User: The target is thioredoxin from Actinomycetes.

Target sequence: MGVIKSVTDADFSTEVLKSDKPVIVDFWAEWCGPCRQVAPILEEIATEHADKLTVVKLNIDENPATPRDYGVLQIPTLNVYKGGEVVKQIIGAKPKAMLLRELEGII

Starting binder sequence: DKPFKGLSIKDILEESRDSIEFLIEIGIDEEQIVRDLASSFAWQFRREKGDKKPKLLKKYMKEFIKETREMIKELR

In silico complex, binder last:
Amino acid sequence: MGVIKSVTDADFSTEVLKSDKPVIVDFWAEWCGPCRQVAPILEEIATEHADKLTVVKLNIDENPATPRDYGVLQIPTLNVYKGGEVVKQIIGAKPKAMLLRELEGII
Amino acid sequence: DKPFKGLSIKDILEESRDSIEFLIEIGIDEEQIVRDLASSFAWQFRREKGDKKPKLLKKYMKEFIKETREMIKELR
């Protein structure tokens, strides 16, 4: 069981944009093989840094508006939100060390 | 000759280089990598160009698959 909750187009503002902590949003789809490789890495990061950030996921087939609004053109894509704004976009599957490097200075 | 606004297939693949390296490193075979990236490319194409250009998608998909295989050879 993972600690990463699903968000939708309907609750994105409340769960992501209005969050008091930085939020990593994992844009994914069932047909995305590399998304499956990233998921366990994100569970580790979410667990290890639970006091400093929130990790959520959004299914792009079920929730097409948010990826359109934020220009998500490939998956997996991780957008990092802080204070309601995107402060980092990480495109493609990456190893954990690379993801943590991208998060330096944010968490 | 660009499938998306401002981006050639080579541009798209350079943005994916680290991801392809990662997938190779963890043991995903070449054909699976190609299939997965092709699925993402098709999804992106349909978002940018709509569902009514199947011949254009097929043309770009052939080139995308070829270039993806070449990058995998380069990275191995």

Advisor: The complexes discussed here are models, and every binding outcome is predicted from them rather than measured.

User: What happens with L to K at position 23 of the binder?

Advisor: The change is predicted to be strongly deleterious. L23, on the binder's first helix, rests against target P34, whereas the lysine variant cannot be placed reliably. A charge is probably a poor partner for that nonpolar ring. The starting binder remains the parent, meaning the best design so far, on which the next variant is built and against which it is judged.

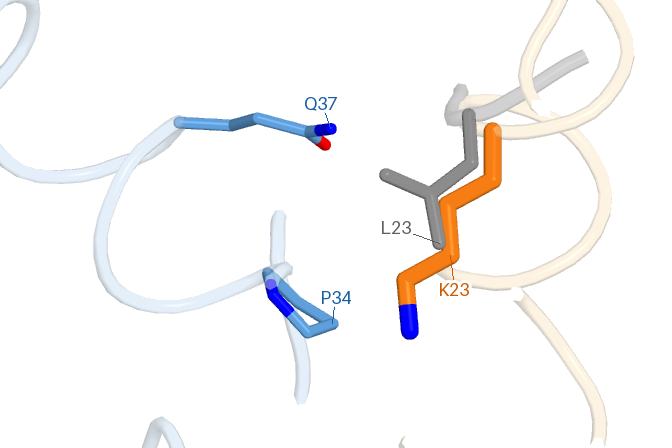
L to K at binder position 23 near target P34 and Q37, with the old side chain gray, the new one orange and target residues blue. The close-ups each come from a single predicted structure, whose polar contacts are dashed; the discussion ignores those that don't recur across predictions.

User: And F to K at position 22?

Advisor: This is computed to be highly unfavorable. Binder F22 reaches from the first helix to target I41, A93, K94 and P95. With lysine, the models settle on no clear arrangement, plausibly because a thin, charged chain cannot cover the surface that the ring does.

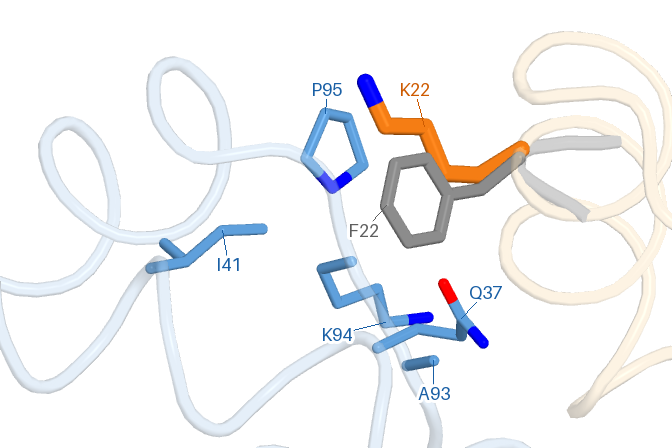
F to K at binder position 22, overlaid on the parent's pose, with target Q37, I41, A93, K94 and P95.

User: What about F to R at position 22?

Advisor: Arginine is also predicted to be severely deleterious. Its position against the target is uncertain, so no new contacts can be described. Although its tip is flat, it is charged and seems unable to replace phenylalanine's nonpolar packing around target I41 and P95.

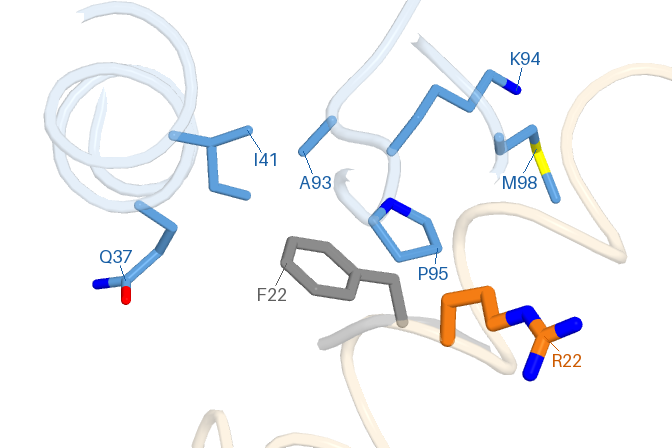
F to R at binder position 22, overlaid on the parent's pose, with target Q37, I41, A93, K94, P95 and M98.

User: How does D to Y at position 18 fare?

Advisor: It is computed to be unfavorable. Binder D18, on the first helix, lies against target K94 and M98 and forms a salt bridge with that lysine. The variant has no dependable placement, but tyrosine cannot supply the negative charge, which may explain the loss.

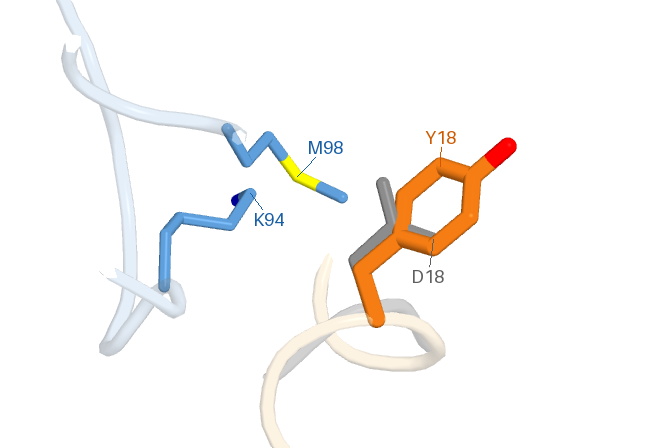
D to Y at binder position 18, with target K94 and M98.

User: What does S to T at position 19 do?

Advisor: The change is predicted to be beneficial, and this variant becomes the parent. Binder S19, on the first helix, touches target G92 and A93 and hydrogen-bonds to the A93 backbone. Threonine keeps that bond and packs against target P34, although binder D18 loses its packing against target K94. The added methyl group probably supplies nonpolar contact while the hydroxyl keeps its role.

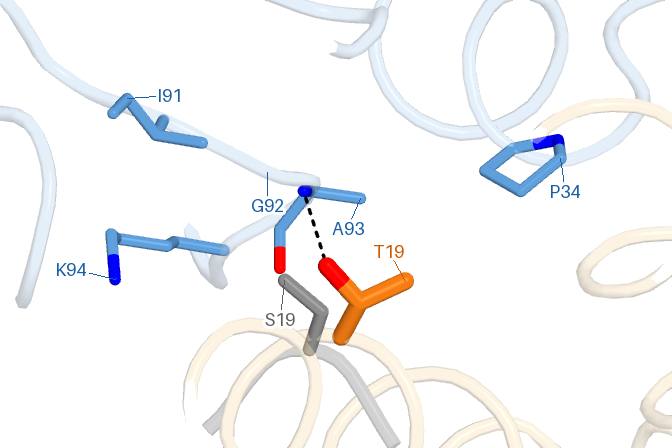
S to T at binder position 19, with target P34, I91, G92, A93 and K94.

User: And F to S at position 22?

Advisor: Serine is computed to be very unfavorable. In this parent, binder F22 meets target Q37, I41, A93, K94 and P95, and without it no reliable complex emerges. A small polar residue fares badly, as the long charged ones do, suggesting that the site needs hydrophobic bulk.

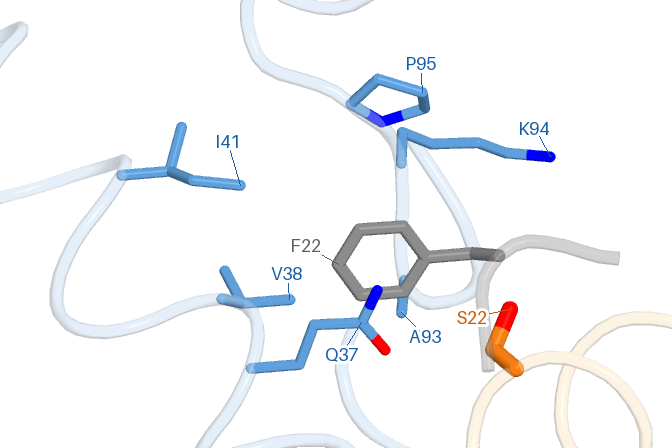
F to S at binder position 22, with target Q37, V38, I41, A93, K94 and P95.

User: What comes of L to P at position 23?

Advisor: The effect is predicted to be strongly deleterious. Binder L23 only grazes target P34 and Q37 in this parent, yet the proline variant has no trustworthy fit. Proline lacks the backbone hydrogen that a helix uses for bonding, so it may distort the helix right beside binder F22.

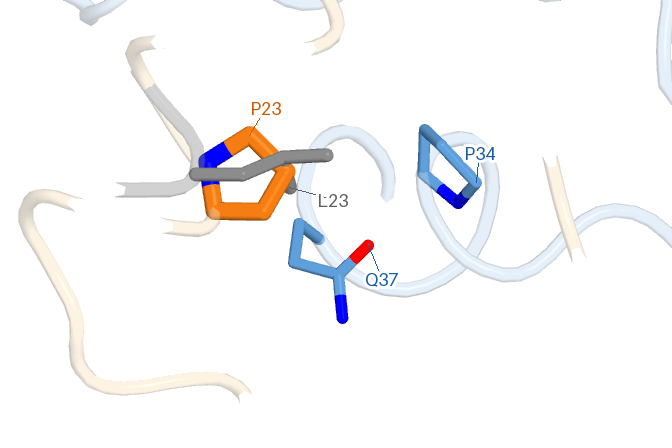
L to P at binder position 23, with target P34 and Q37.

User: How about R to K at position 47?

Advisor: This is predicted to be neutral, so the parent keeps arginine. Binder R47, on the second helix, brushes target P67, R68, V72 and L73, while lysine makes no lasting contact. Those light touches apparently contribute little.

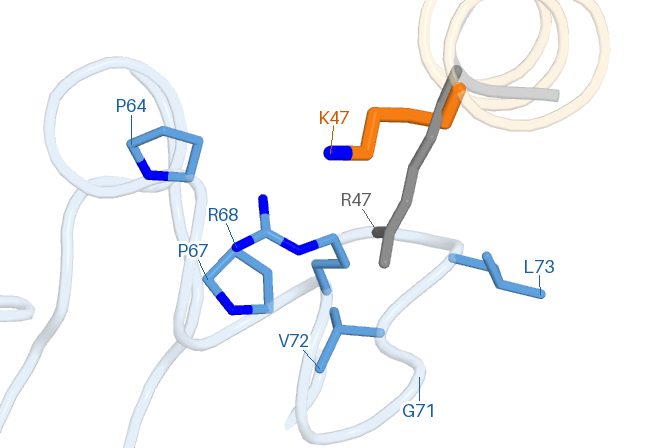
R to K at binder position 47, with target residues including P67, R68, V72 and L73.

User: What happens with L to F at position 23?

Advisor: Phenylalanine is computed to be highly unfavorable. Leucine's light contact with target P34 and Q37 gives way to an uncertain placement. Such modest contacts do not explain why lysine, proline and phenylalanine all do so poorly. Leucine's shape may matter for a tight space or for the binder's own fold.

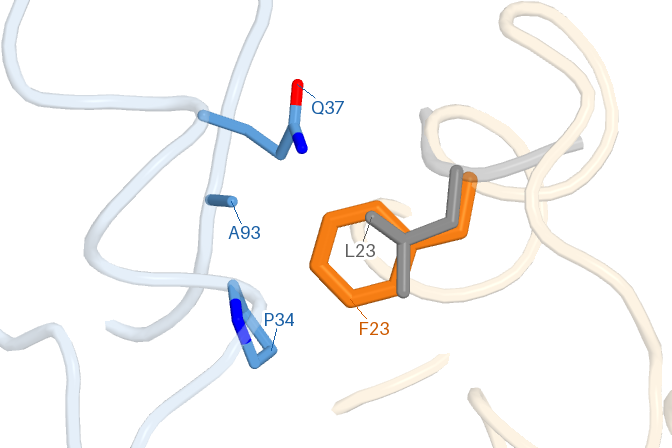
L to F at binder position 23, with target P34, Q37 and A93.

User: And Q to R at position 44?

Advisor: This change is computed to be favorable and is carried forward. On the binder's second helix, glutamine and arginine both lie against target L73, so the contacts reveal no clear cause. The longer arginine may cover the leucine more fully.

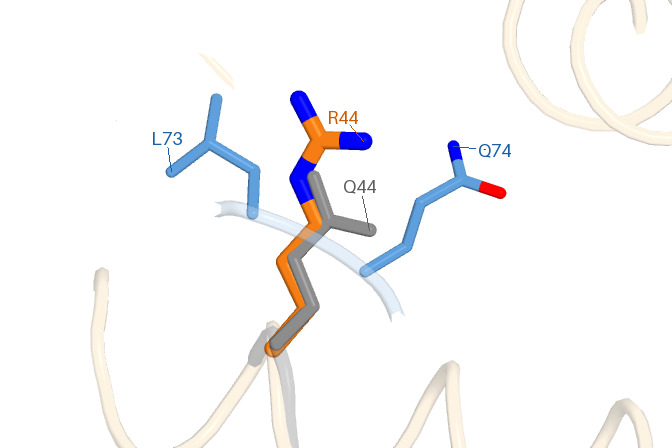
Q to R at binder position 44, with target L73 and Q74.

User: What does S to K at position 40 do?

Advisor: It is predicted to be severely deleterious. Binder S40, on the second helix, sits just within reach of target W31, Q74 and I75. Lysine packs against target Q74 and hydrogen-bonds to it, and binder D36 gains contact with target G33. These additions may be outweighed by the cost of confining a charge in largely nonpolar surroundings.

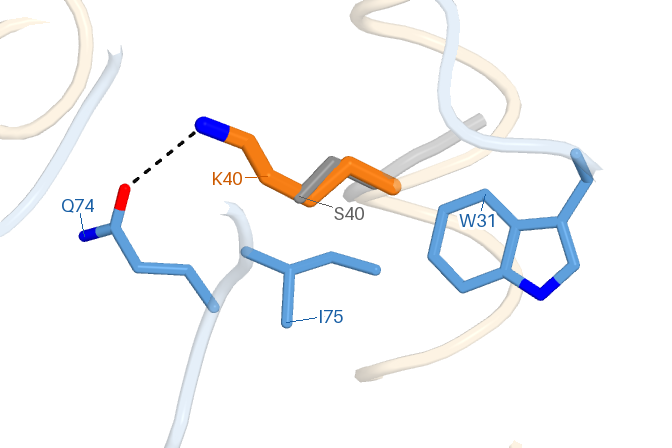
S to K at binder position 40, with target W31, Q74 and I75.

User: How does R to V at position 47 fare?

Advisor: Valine is predicted to be beneficial and joins the parent. Before the change, binder R47 hydrogen-bonds to the backbone of target P67 and V72 and leans on target R68. Valine merely skims target L73, but binder W43 gains packing against target Q74, and binder E48 against target L73. The benefit may be indirect, with a shorter side chain letting its neighbors settle closer.

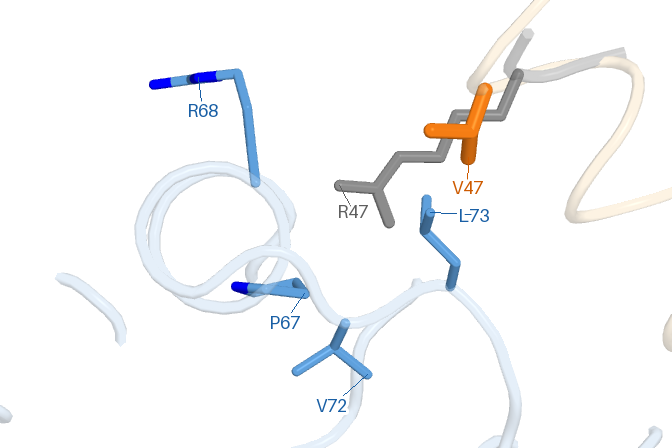
R to V at binder position 47, with target P67, R68, V72 and L73.

User: What about S to I at position 40?

Advisor: This variant is computed to be favorable and becomes the new parent. Where serine only brushes target W31, Q74 and I75, isoleucine nestles against target P34 and I75. Binder W43 also gains contact with target I75. A branched hydrophobic side chain likely fills nonpolar space that serine leaves open, without bringing in lysine's charge.

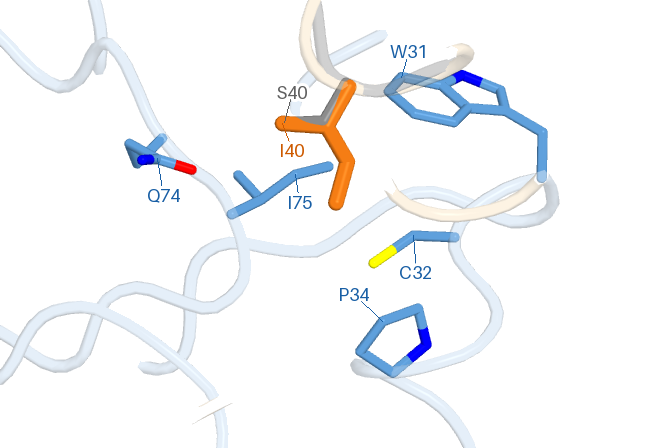
S to I at binder position 40, with target W31, C32, P34, Q74 and I75.

User: And R to Y at position 44?

Advisor: The change is predicted to be deleterious. Tyrosine rests on target L73 as arginine does, and binder I40 gains contact with target Q74, but binder E48 loses its contact with target L73. The rigid ring may keep its neighbor from sharing that leucine.

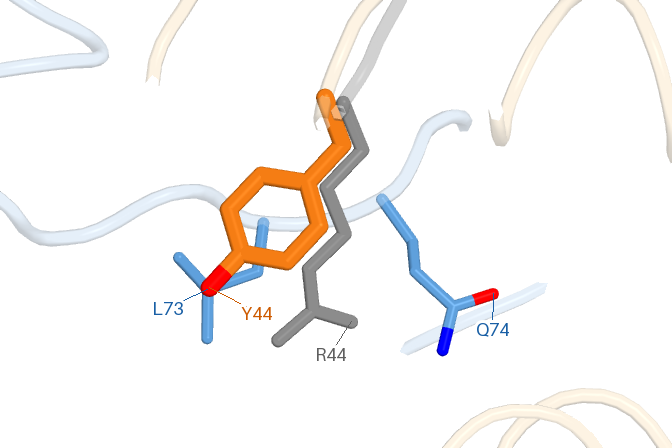
R to Y at binder position 44, with target L73 and Q74.

User: What comes of R to K at position 44?

Advisor: Lysine is computed to be unfavorable, so arginine stays. Packing against target L73 is exchanged for a hydrogen bond to that residue's backbone. Since the positive charge is preserved, arginine's advantage probably lies in its shape and how it lies over the leucine.

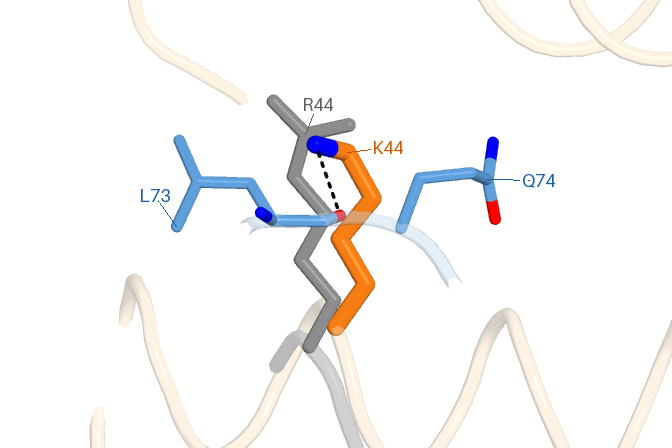
R to K at binder position 44, with target L73 and Q74.

User: How about D to S at position 29?

Advisor: This is predicted to be neutral and is not kept. The position lies in a binder loop, where neither residue makes persistent contact with the target, consistent with the lack of effect.

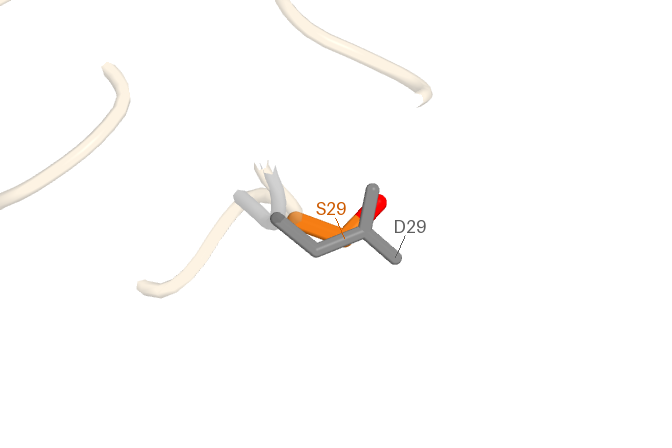
D to S at binder position 29, with no target residue near enough to be drawn.

User: What happens with I to W at position 40?

Advisor: The result is computed to be unfavorable. Tryptophan trades isoleucine's contacts with target P34 and I75 for packing against target W31 and Q74 and a hydrogen bond to the backbone of target L73. Meanwhile, binder S39 loses contact with target W31, and binder W43 with target Q74 and I75. The large ring seems to make its own contacts at its neighbors' expense.

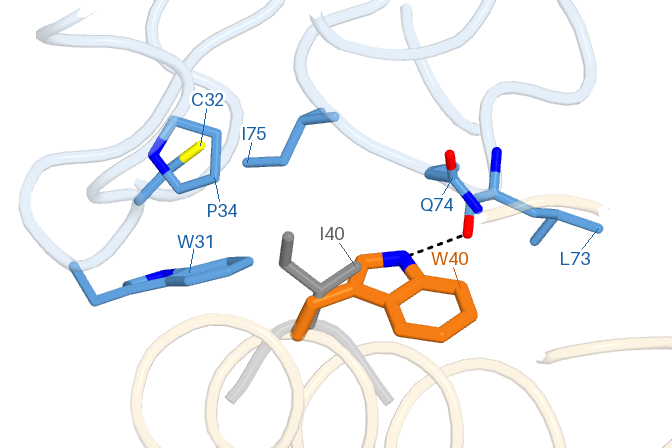
I to W at binder position 40, with target W31, C32, P34, L73, Q74 and I75.

User: And S to A at position 39?

Advisor: Alanine is predicted to be neutral, leaving the parent as it is. Both residues sit against target W31 from the binder's second helix, which suggests that this contact does not need the hydroxyl.

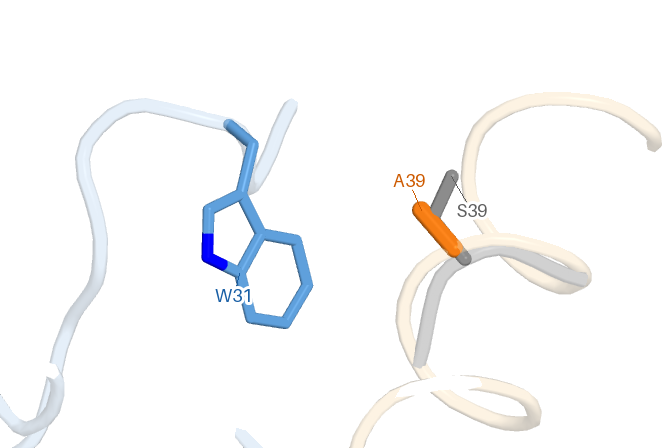
S to A at binder position 39, with target W31.

User: What does S to A at position 16 do?

Advisor: It is computed to make little difference, and serine is retained. Binder S16, on the first helix, hydrogen-bonds to target Q74, which alanine hardly reaches. The bond appears dispensable, perhaps because binder E15 also bonds to that glutamine in the parent.

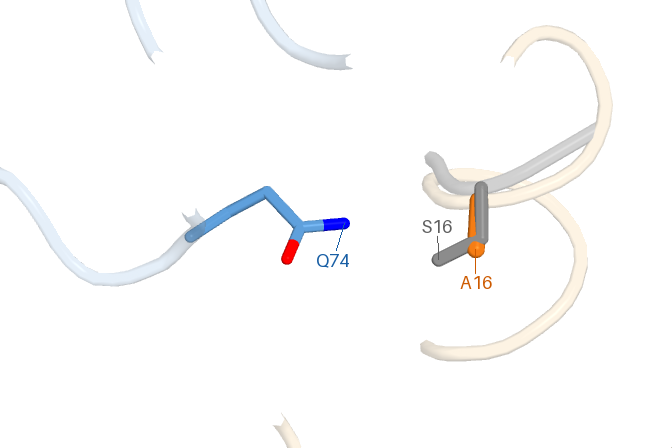
S to A at binder position 16, with target Q74.

User: Which design comes out best overall?

Advisor: It is the variant combining S to T at position 19, S to I at position 40, Q to R at position 44 and R to V at position 47. Together these changes are computed to be highly favorable relative to the starting binder, and the interface is modeled with confidence.

Its sequence is: DKPFKGLSIKDILEESRDTIEFLIEIGIDEEQIVRDLASIFAWRFRVEKGDKKPKLLKKYMKEFIKETREMIKELR

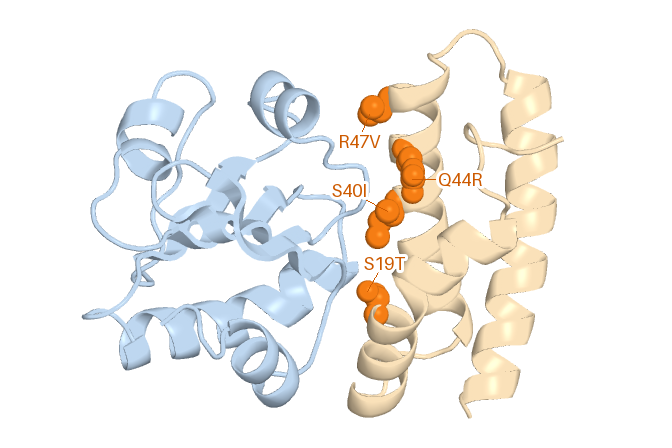
The whole final complex, with the target pale blue, the binder pale orange and the side chains that differ from the start as orange spheres.

User: What does this target want from a binder?

Advisor: The predictions favor two helices presenting well-fitted nonpolar side chains, supported by a few polar contacts. On the binder's first helix, they favor phenylalanine at 22 against the target surface around I41 and P95, with leucine beside it at 23. Threonine at 19 combines a hydrogen bond to the backbone of target A93 with packing against target P34, and aspartate at 18 pairs with target K94.

On the second helix, they favor a medium-sized hydrophobic residue at 40, with isoleucine meeting target P34 and I75. They also prefer arginine at 44 over target L73 and a compact valine at 47. Binder W43 spans target W31, I60, L73, Q74 and I75 and looks central, although no variant tests it. Binder positions 16, 29 and 39 tolerate the small residues tried.

The predictions argue against charged or small polar residues at binder position 22, lysine, proline or phenylalanine at 23, tyrosine at 18, lysine or tryptophan at 40, and tyrosine or lysine at 44. Several unfavorable variants gain a hydrogen bond, so a new contact is best weighed against the charge it may bury and the packing it displaces.